# Stepwise substitutions in a nanobody against a Steinernema VWFC domain-containing protein

The target is a VWFC domain-containing protein from Steinernema.

Target sequence: MNVLIPLFFAVLVSAQAERSYLPGSWSAWTNVCTDVCGLCGTTVRIRRCLAGTCVGDVREDTKERCGPELCPFPRRTCCGSAKPGREGKHIVCVEPANA

Starting nanobody, numbered sequentially along the chain: QVQLQESGGGLVQAGESLRLSCAASGGIFDLWIMGWFRQAPGKEREFVASIYVEVGLTYAMDFVKGRFTISRDNSKNTLYLQMNSLKPEDTAVYYCAASRNPKVPGKPEKWDYWGQGTQVTVSS

Here is the predicted structure of the unmutated complex.
């Protein structure tokens, strides 16, 4: 919204005066997981408004699974249909191959 | 400087419920995540649950899953832990914690700010 265009603003601005926005400064997106192991979580990316008025969401949920490390006892080792499997030189939770 | 003040601890019988509160004050606008830890006598402090302040995303450890619920009242800058179906093994000092780092592990040494703790004792 332009704040300095004077008189024709009076009419247009009645709808916009309630929501004066300065462009905000968003933080970078940061990926976090909803869980820590077992491939039990999904990736969520989050950010926050650092300055001004930010337009947009603070969070975007995804369906990308995350946290593949094996869960320590007493947690179930892997969630859902995931099972311990090899990924390179590590044993992590992986989904079984689908048909 | 962020300050955290817990309250709501006490003595209860097994099966009962208790709600802990943590009031946050000071430079709280740059906190990303708050959480609860607990420490039983002779044990190390262990992670219980966390919430991302702005987004409300929560995580809780399995040993409390379904029994404890973490929440936050943004208008009061207060973190809560609702503890239901309490067991004697839940007996511990419960600590509120907070961090400016959104990627903290469940390790106490990675969290920036701590409350003084509130005692919860569950009798059998």
């Amino acid at each position: 919204m332009n704040v300095l265009i004077p008189l024709f603003f009076a009419v247009l601005v009645s709808a916009q005066a309630e929501r004066s926005y300065l462009p905000g400064s968003w933080s970078a997106w940061t990926n976090v997981c909803t869980d820590v192991c077992g491939l039990c979580g999904t990736t969520v990316r989050i950010r926050r408004c650092l300055a001004g008025t930010c337009v947009g969401d603070v969070r975007e949920d995804t369906k990308e699974r995350c946290g593949p490390e094996l869960c320590p006892f007493p947690r179930r080792t892997c969630c859902g249909s995931a099972k311990p499997g090899r990924e390179g030189k590590h044993i992590v939770c992986v989904e079984p191959a689908n048909a | 400087q962020v300050q955290l003040q817990e309250s709501g601890g006490g003595l209860v019988q097994a099966g009962e419920s208790l709600r802990l509160s943590c009031a946050a004050s000071g430079g709280i606008f740059d906190l990303w995540i708050m959480g609860w830890f607990r420490q039983a006598p002779g044990k190390e402090r262990e992670f219980v649950a966390s919430i991302y302040v702005e987004v409300g995303l929560t995580y809780a450890m399995d040993f409390v899953k379904g029994r404890f619920t973490i929440s936050r009242d943004n208008s009061k800058n207060t973190l809560y832990l609702q503890m239901n179906s309490l067991k004697p093994e839940d007996t511990a000092v419960y600590y509120c914690a907070a961090s400016r780092n959104p990627k903290v592990p469940g390790k106490p040494e990675k969290w920036d700010y701590w409350g003084q703790g509130t005692q919860v004792t569950v009798s059998s």

Every structure and binding outcome here is a computed prediction, with no experimental measurement behind it.

## Step 1: G106V

Gly106, in the binder's CDR3, has no steady contact with the target. The model's output for G106V is improved binding, so it is carried forward.

Valine only grazes target Val36. Elsewhere, binder Leu31 gains a backbone hydrogen bond to target Arg48 as Asp30 loses one, and binder Lys65 no longer sits near the like-charged target Arg75. The benefit may come from these shifts or from a stiffer loop.

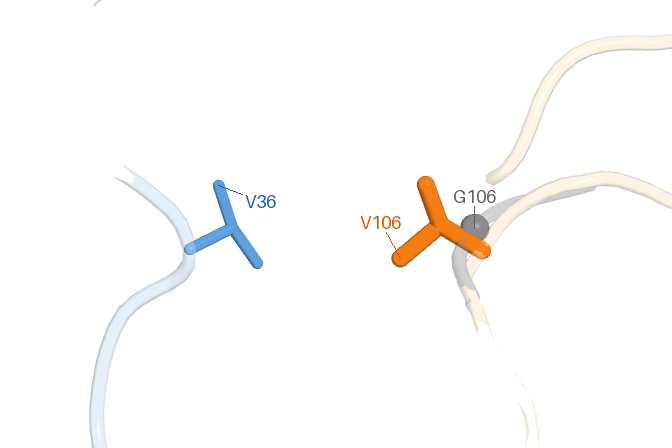
G106V beside target Val36, with the old side chain gray, the new one orange and target residues blue. These views use one predicted model apiece and draw its polar contacts as dashes; a bond that most other predictions lack is treated as absent in the text.

## Step 2: V55Q

Val55, in CDR2, rests against target Ile46 and Arg59. With V55Q included, the binder is predicted to outbind the best design so far, and the substitution stays.

Glutamine also reaches target Val58 and hydrogen-bonds to the backbone of Arg47, while its own backbone bonds to Arg59. Binder Asp30 regains its bond to target Arg48. The added hydrogen bonding probably seats CDR2 more securely.

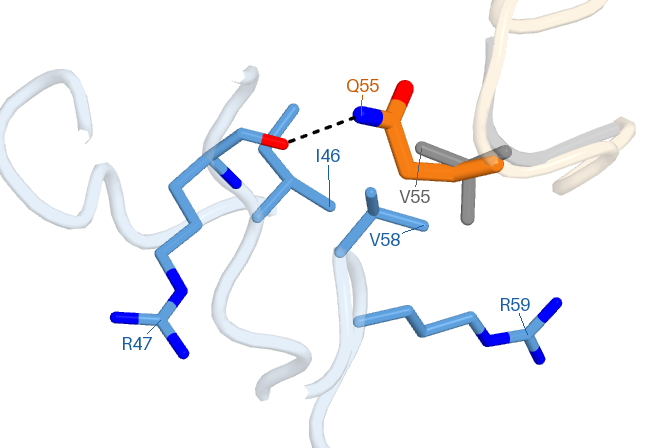
V55Q with target Ile46, Arg47, Val58 and Arg59.

## Step 3: Q55A

Gln55 touches target Ile46, Val58 and Arg59 and hydrogen-bonds to Arg47 and Arg59. Versus the best design so far, Q55A is predicted to bind about equally well. Glutamine remains.

Alanine keeps the Ile46 and Arg59 contacts, including the backbone bond, although binder Asp30, Leu31 and Glu54 lose their polar links to target Arg48. That backbone bond may matter more than the glutamine side chain.

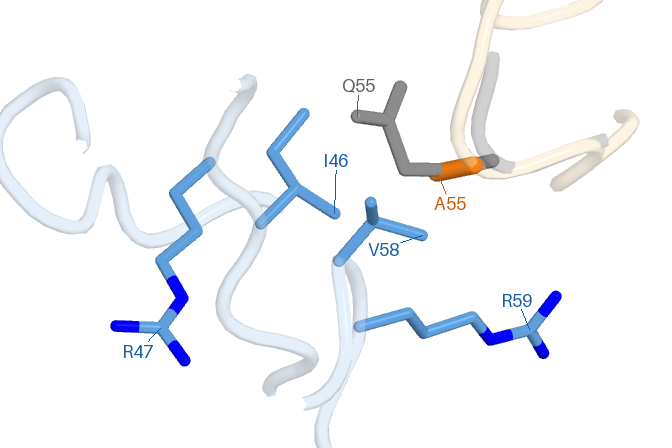
Q55A with target Ile46, Arg47, Val58 and Arg59.

## Step 4: W32V

Trp32, in CDR1, lies against target Ile46, Arg47 and Arg48. The prediction is that W32V makes the binder bind far worse, so tryptophan stays.

Valine barely reaches Ile46, and binder Asp30 loses its bond to target Arg48. A new bond from binder Gln55 to the target's Val58 backbone does not compensate. The broad indole ring likely covers a surface that valine cannot span.

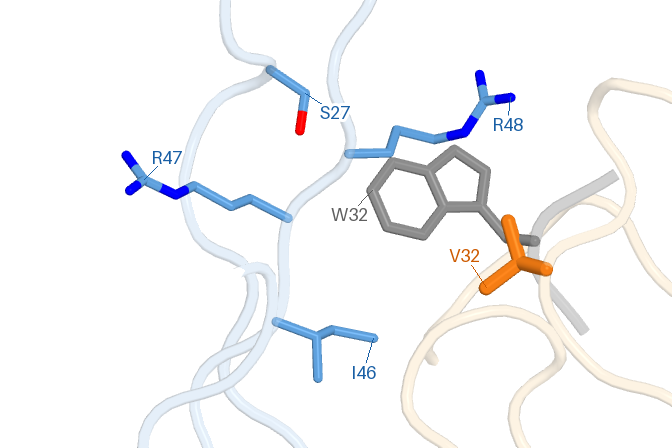
W32V with target Ser27, Ile46, Arg47 and Arg48.

## Step 5: Q55E

The Gln55 side chain hydrogen-bonds to the backbone of target Arg47. For Q55E, the model returns greatly impaired binding, and the substitution is dropped.

No reliable pose emerges. Nearby target arginines might seem to invite an acid, but glutamate cannot donate a hydrogen bond as the amide can, and its charge may be costly to bury.

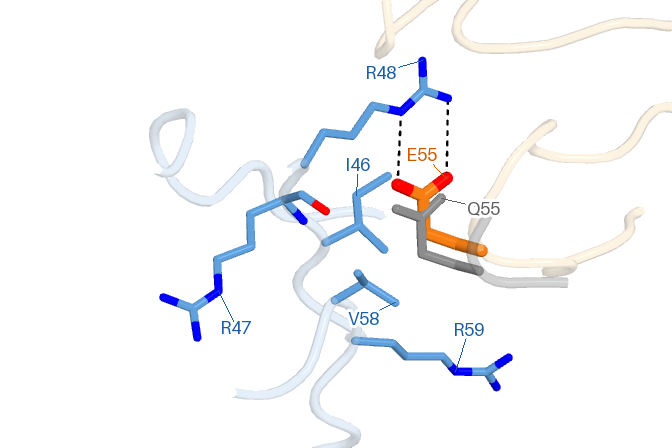
Q55E with target Ile46, Arg47, Arg48, Val58 and Arg59.

## Step 6: L57Q

Leu57, in CDR2, now nestles against target Val44 and Arg59. As long as it carries L57Q, the binder is expected to fall far short of the best design so far. Leucine is kept.

The model cannot place this variant with confidence. A polar amide is plausibly a poor partner for valine and the hydrocarbon stretch of arginine.

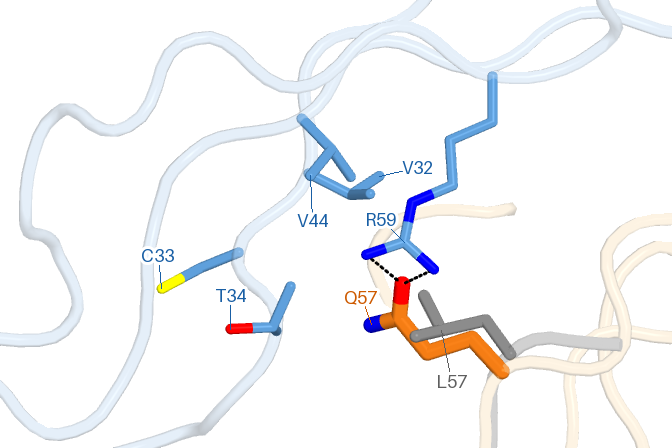
L57Q with target Val32, Cys33, Thr34, Val44 and Arg59.

## Step 7: L57Y

Tyrosine next replaces the same leucine beside target Val44 and Arg59. Compared with the best design so far, L57Y binds far worse in the prediction and is discarded.

Again the pose is uncertain. Tyrosine offers ample nonpolar surface, so its bulk, flat shape or hydroxyl may be the obstacle.

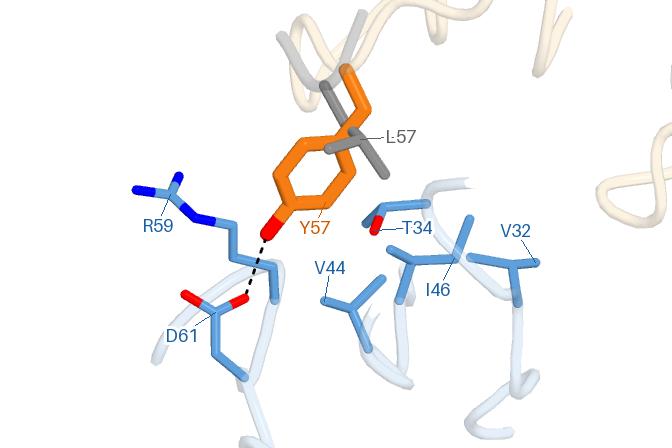
L57Y with target Val32, Thr34, Val44, Ile46, Arg59 and Asp61.

## Step 8: Y59N

Tyr59, in CDR2, hydrogen-bonds to target Asp35 and leans on both Asp35 and Val36. Y59N is predicted to make the binder bind worse, so it is not adopted.

Asparagine only brushes the target from Cys33 to Val36. Binder Glu54 loses its salt bridge to target Arg48, while Gln55 gains a bond to the target's Val58 backbone. The shorter side chain probably cannot replace the ring's packing or the hydroxyl's reach.

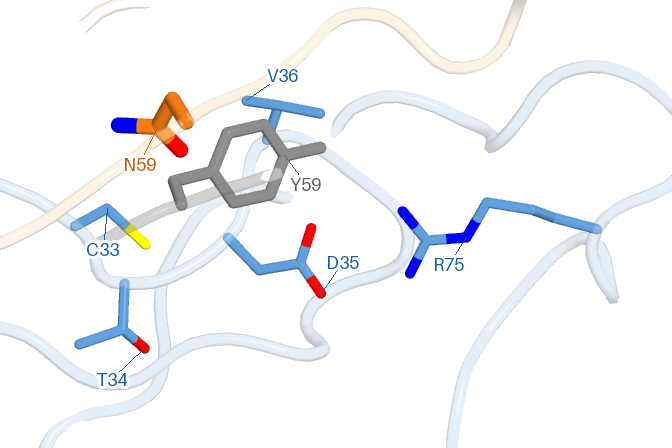
Y59N with target Cys33, Thr34, Asp35, Val36 and Arg75.

## Step 9: Q55W

Gln55 fits against target Ile46, Val58 and Arg59 while bonding to the Arg47 backbone. The computed result for Q55W is severely impaired binding, and glutamine stays.

The complex has no dependable pose. Since alanine is tolerated here, the likely trouble is a large, rigid ring crowding CDR2 away from the target.

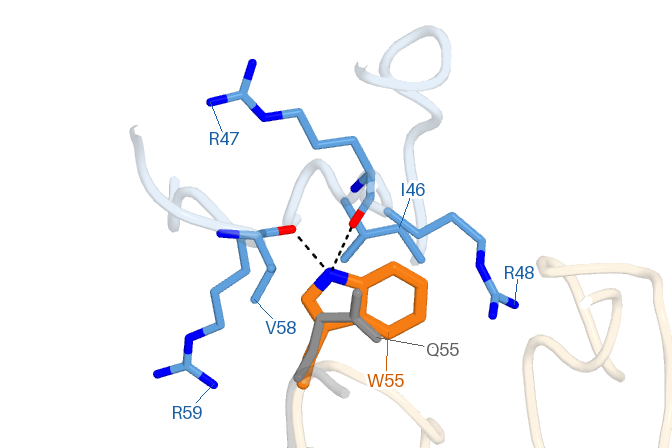
Q55W with target Ile46, Arg47, Arg48, Val58 and Arg59.

## Step 10: P105R

Pro105, in CDR3, makes no consistent contact with the target. With P105R in place, the binder is expected to outbind the best design so far, and it becomes the new reference.

Arginine hydrogen-bonds to the backbone of target Cys33 and lies against Val36. Binder Tyr59 also gains a hydrogen bond to target Arg75. A long side chain with a hydrogen-bonding tip seems to reach surface that proline leaves unused.

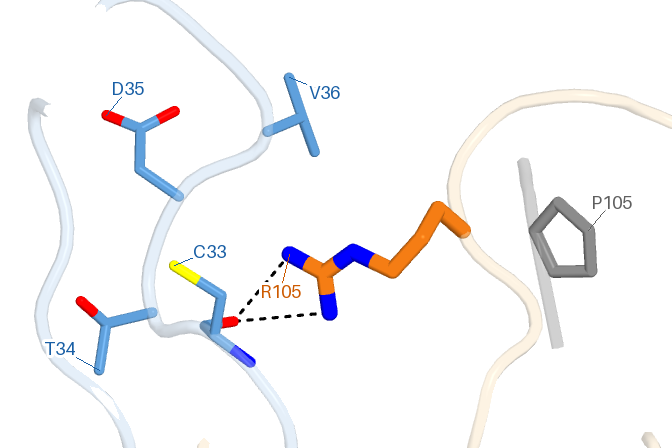
P105R with target Cys33, Thr34, Asp35 and Val36.

## Step 11: P102Q

Pro102, also in CDR3, sits against target Thr30. Versus the best design so far, P102Q is modelled to bind far worse. Proline is retained.

Glutamine keeps that contact and adds a hydrogen bond to Thr30. However, binder Lys103 loses its hold on target Thr30 and the Asn31 backbone, and binder Tyr59 loses its bond to target Asp35. Proline probably holds the loop in a shape worth more than one extra bond.

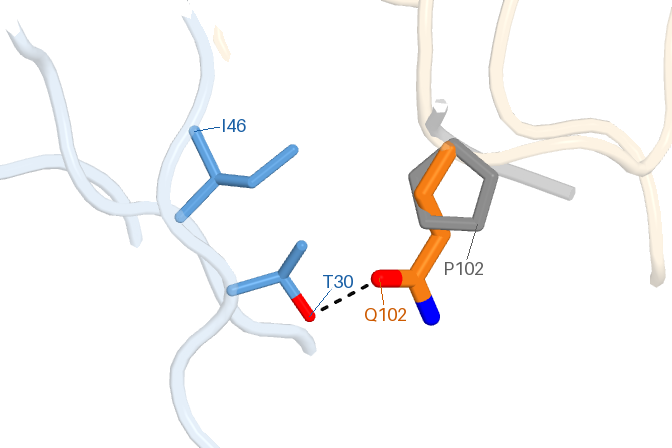
P102Q with target Thr30 and Ile46.

## Step 12: L57A

Alanine shortens Leu57, which contacts target Val44 and Arg59. In the prediction, L57A makes the binder bind far worse, and it is set aside.

No convincing pose is found. With smaller, larger and more polar replacements all faring badly, the site appears to need leucine's size as well as its nonpolar character.

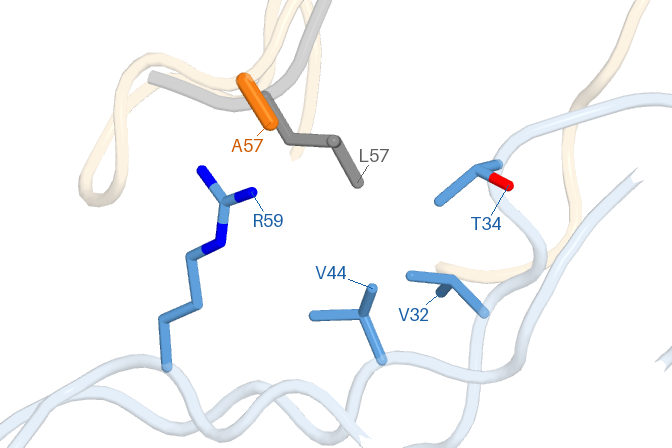
L57A laid onto the earlier design's pose, with target Val32, Thr34, Val44 and Arg59.

## Step 13: L31E

Leu31, in CDR1, hydrogen-bonds to target Arg48 through its backbone. The model reports greatly impaired binding for L31E, so leucine stays.

The variant cannot be positioned reliably. The contacts do not explain this, since glutamate could make the same backbone bond. Leucine's side chain may help support the loop.

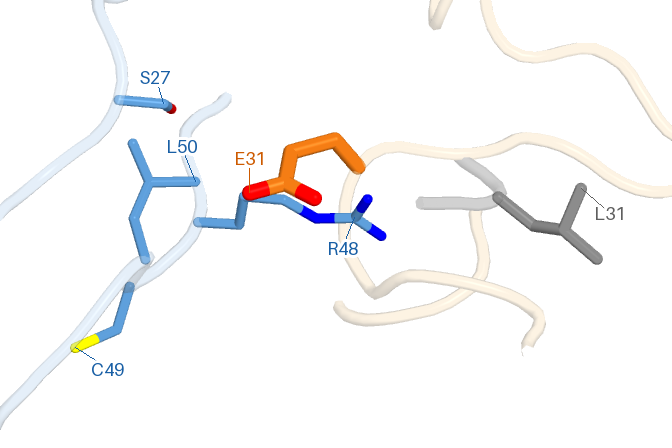
L31E laid onto the earlier design's pose, with target Ser27, Arg48, Cys49 and Leu50.

## Step 14: F29S

Phe29, in CDR1, also meets target Arg48 through a backbone hydrogen bond. As long as F29S is included, the binder is predicted to outbind the best design so far. It is carried forward.

Serine keeps the bond, and binder Gln55 gains one to the target's Val58 backbone. Nothing at position 29 itself explains the gain, so the effect may be indirect.

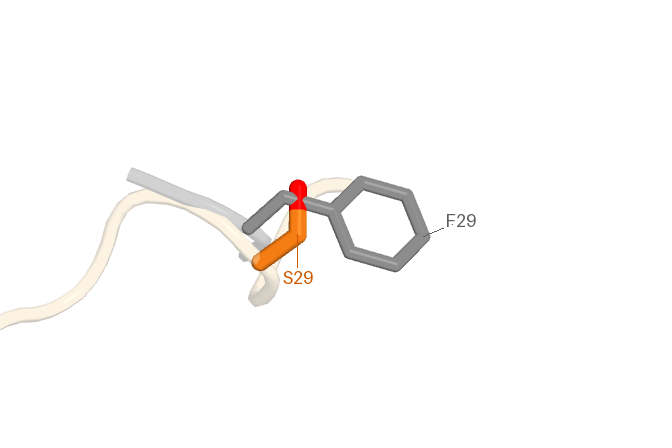
F29S, with no target residue close enough to be drawn.

## Step 15: Q55V

Gln55 now hydrogen-bonds to the backbones of target Arg47 and Val58 and, through its own backbone, to Arg59. Against the best design so far, the reversion Q55V is computed to bind worse and is not kept.

Valine still touches target Ile46, Val58 and Arg59 but makes none of those bonds, and binder Leu57 loses contact with target Arg59. Because alanine preserves the Arg59 bond, valine's branching next to the backbone may be what disrupts it.

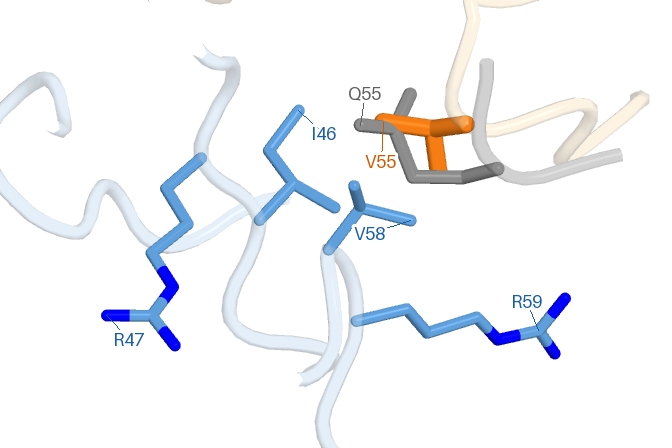
Q55V with target Ile46, Arg47, Val58 and Arg59.

## Step 16: D30G

Asp30, in CDR1, forms a backbone hydrogen bond to target Arg48. By prediction, D30G makes no appreciable difference to binding, so aspartate remains.

Glycine forms the same bond, suggesting that the acidic side chain contributes little despite the neighboring arginine.

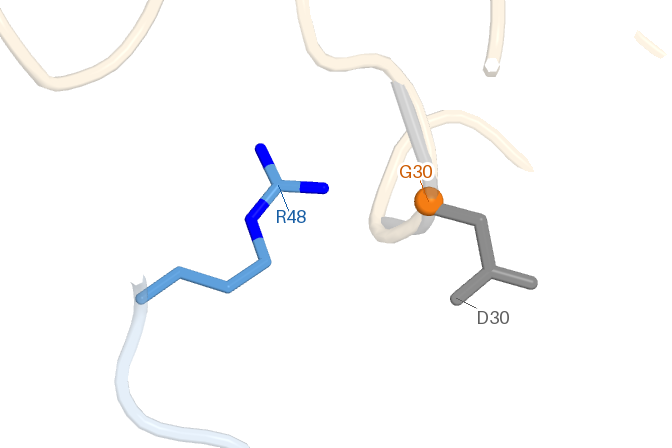
D30G with target Arg48.

## Step 17: Y59S

Tyr59 now hydrogen-bonds to target Asp35 and Arg75 and rests on Asp35 and Val36. The model's output for Y59S is greatly impaired binding, and tyrosine stays.

Serine makes only faint contact with target Thr34. It has a hydroxyl but, like asparagine, apparently lacks the reach and surface that the ring provides.

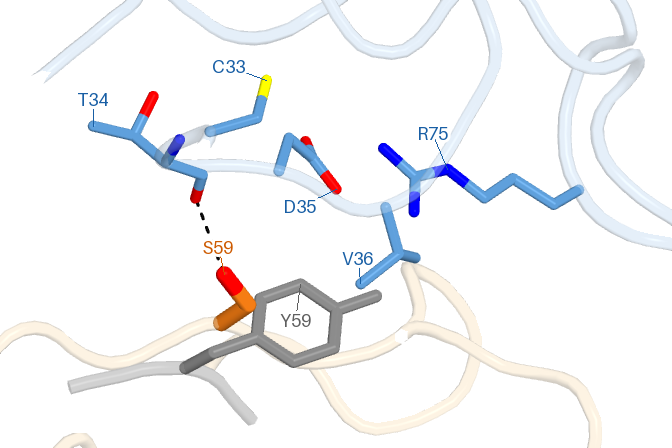
Y59S with target Cys33, Thr34, Asp35, Val36 and Arg75.

## The resulting design

The best design overall combines F29S/V55Q/P105R/G106V. It is predicted to bind far better than the starting nanobody, with a confidently modelled interface.

Final sequence: QVQLQESGGGLVQAGESLRLSCAASGGISDLWIMGWFRQAPGKEREFVASIYVEQGLTYAMDFVKGRFTISRDNSKNTLYLQMNSLKPEDTAVYYCAASRNPKVRVKPEKWDYWGQGTQVTVSS

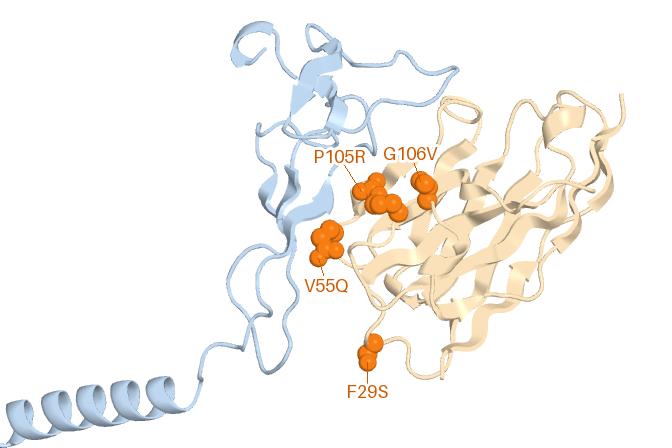
The whole final complex, with the target pale blue, the binder pale orange and the side chains that differ from the start as orange spheres.

## What this target wants from a binder

The predictions favor three firm packing contacts: the broad ring of Trp32 over target Ile46, Arg47 and Arg48, the medium-sized nonpolar Leu57 against target Val44 and Arg59, and Tyr59 along target Asp35 and Val36. At binder position 55, they favor glutamine or alanine, both of which allow a backbone bond to target Arg59.

In CDR3, they favor proline at 102, arginine at 105 reaching the target's Cys33 backbone, and valine over glycine at 106. Binder residues 29 to 31 engage target Arg48 through their backbones, with serine preferred at 29, aspartate or glycine acceptable at 30, and leucine best kept at 31. Binder Tyr52, Glu54, Asp62 and Lys103 also contact the target but are untested.

The predictions argue against shrinking Trp32 or Tyr59, replacing Leu57, trading Pro102 for an extra hydrogen bond, putting valine or tryptophan at 55, or placing glutamate at 31 or 55 merely because target arginines are near.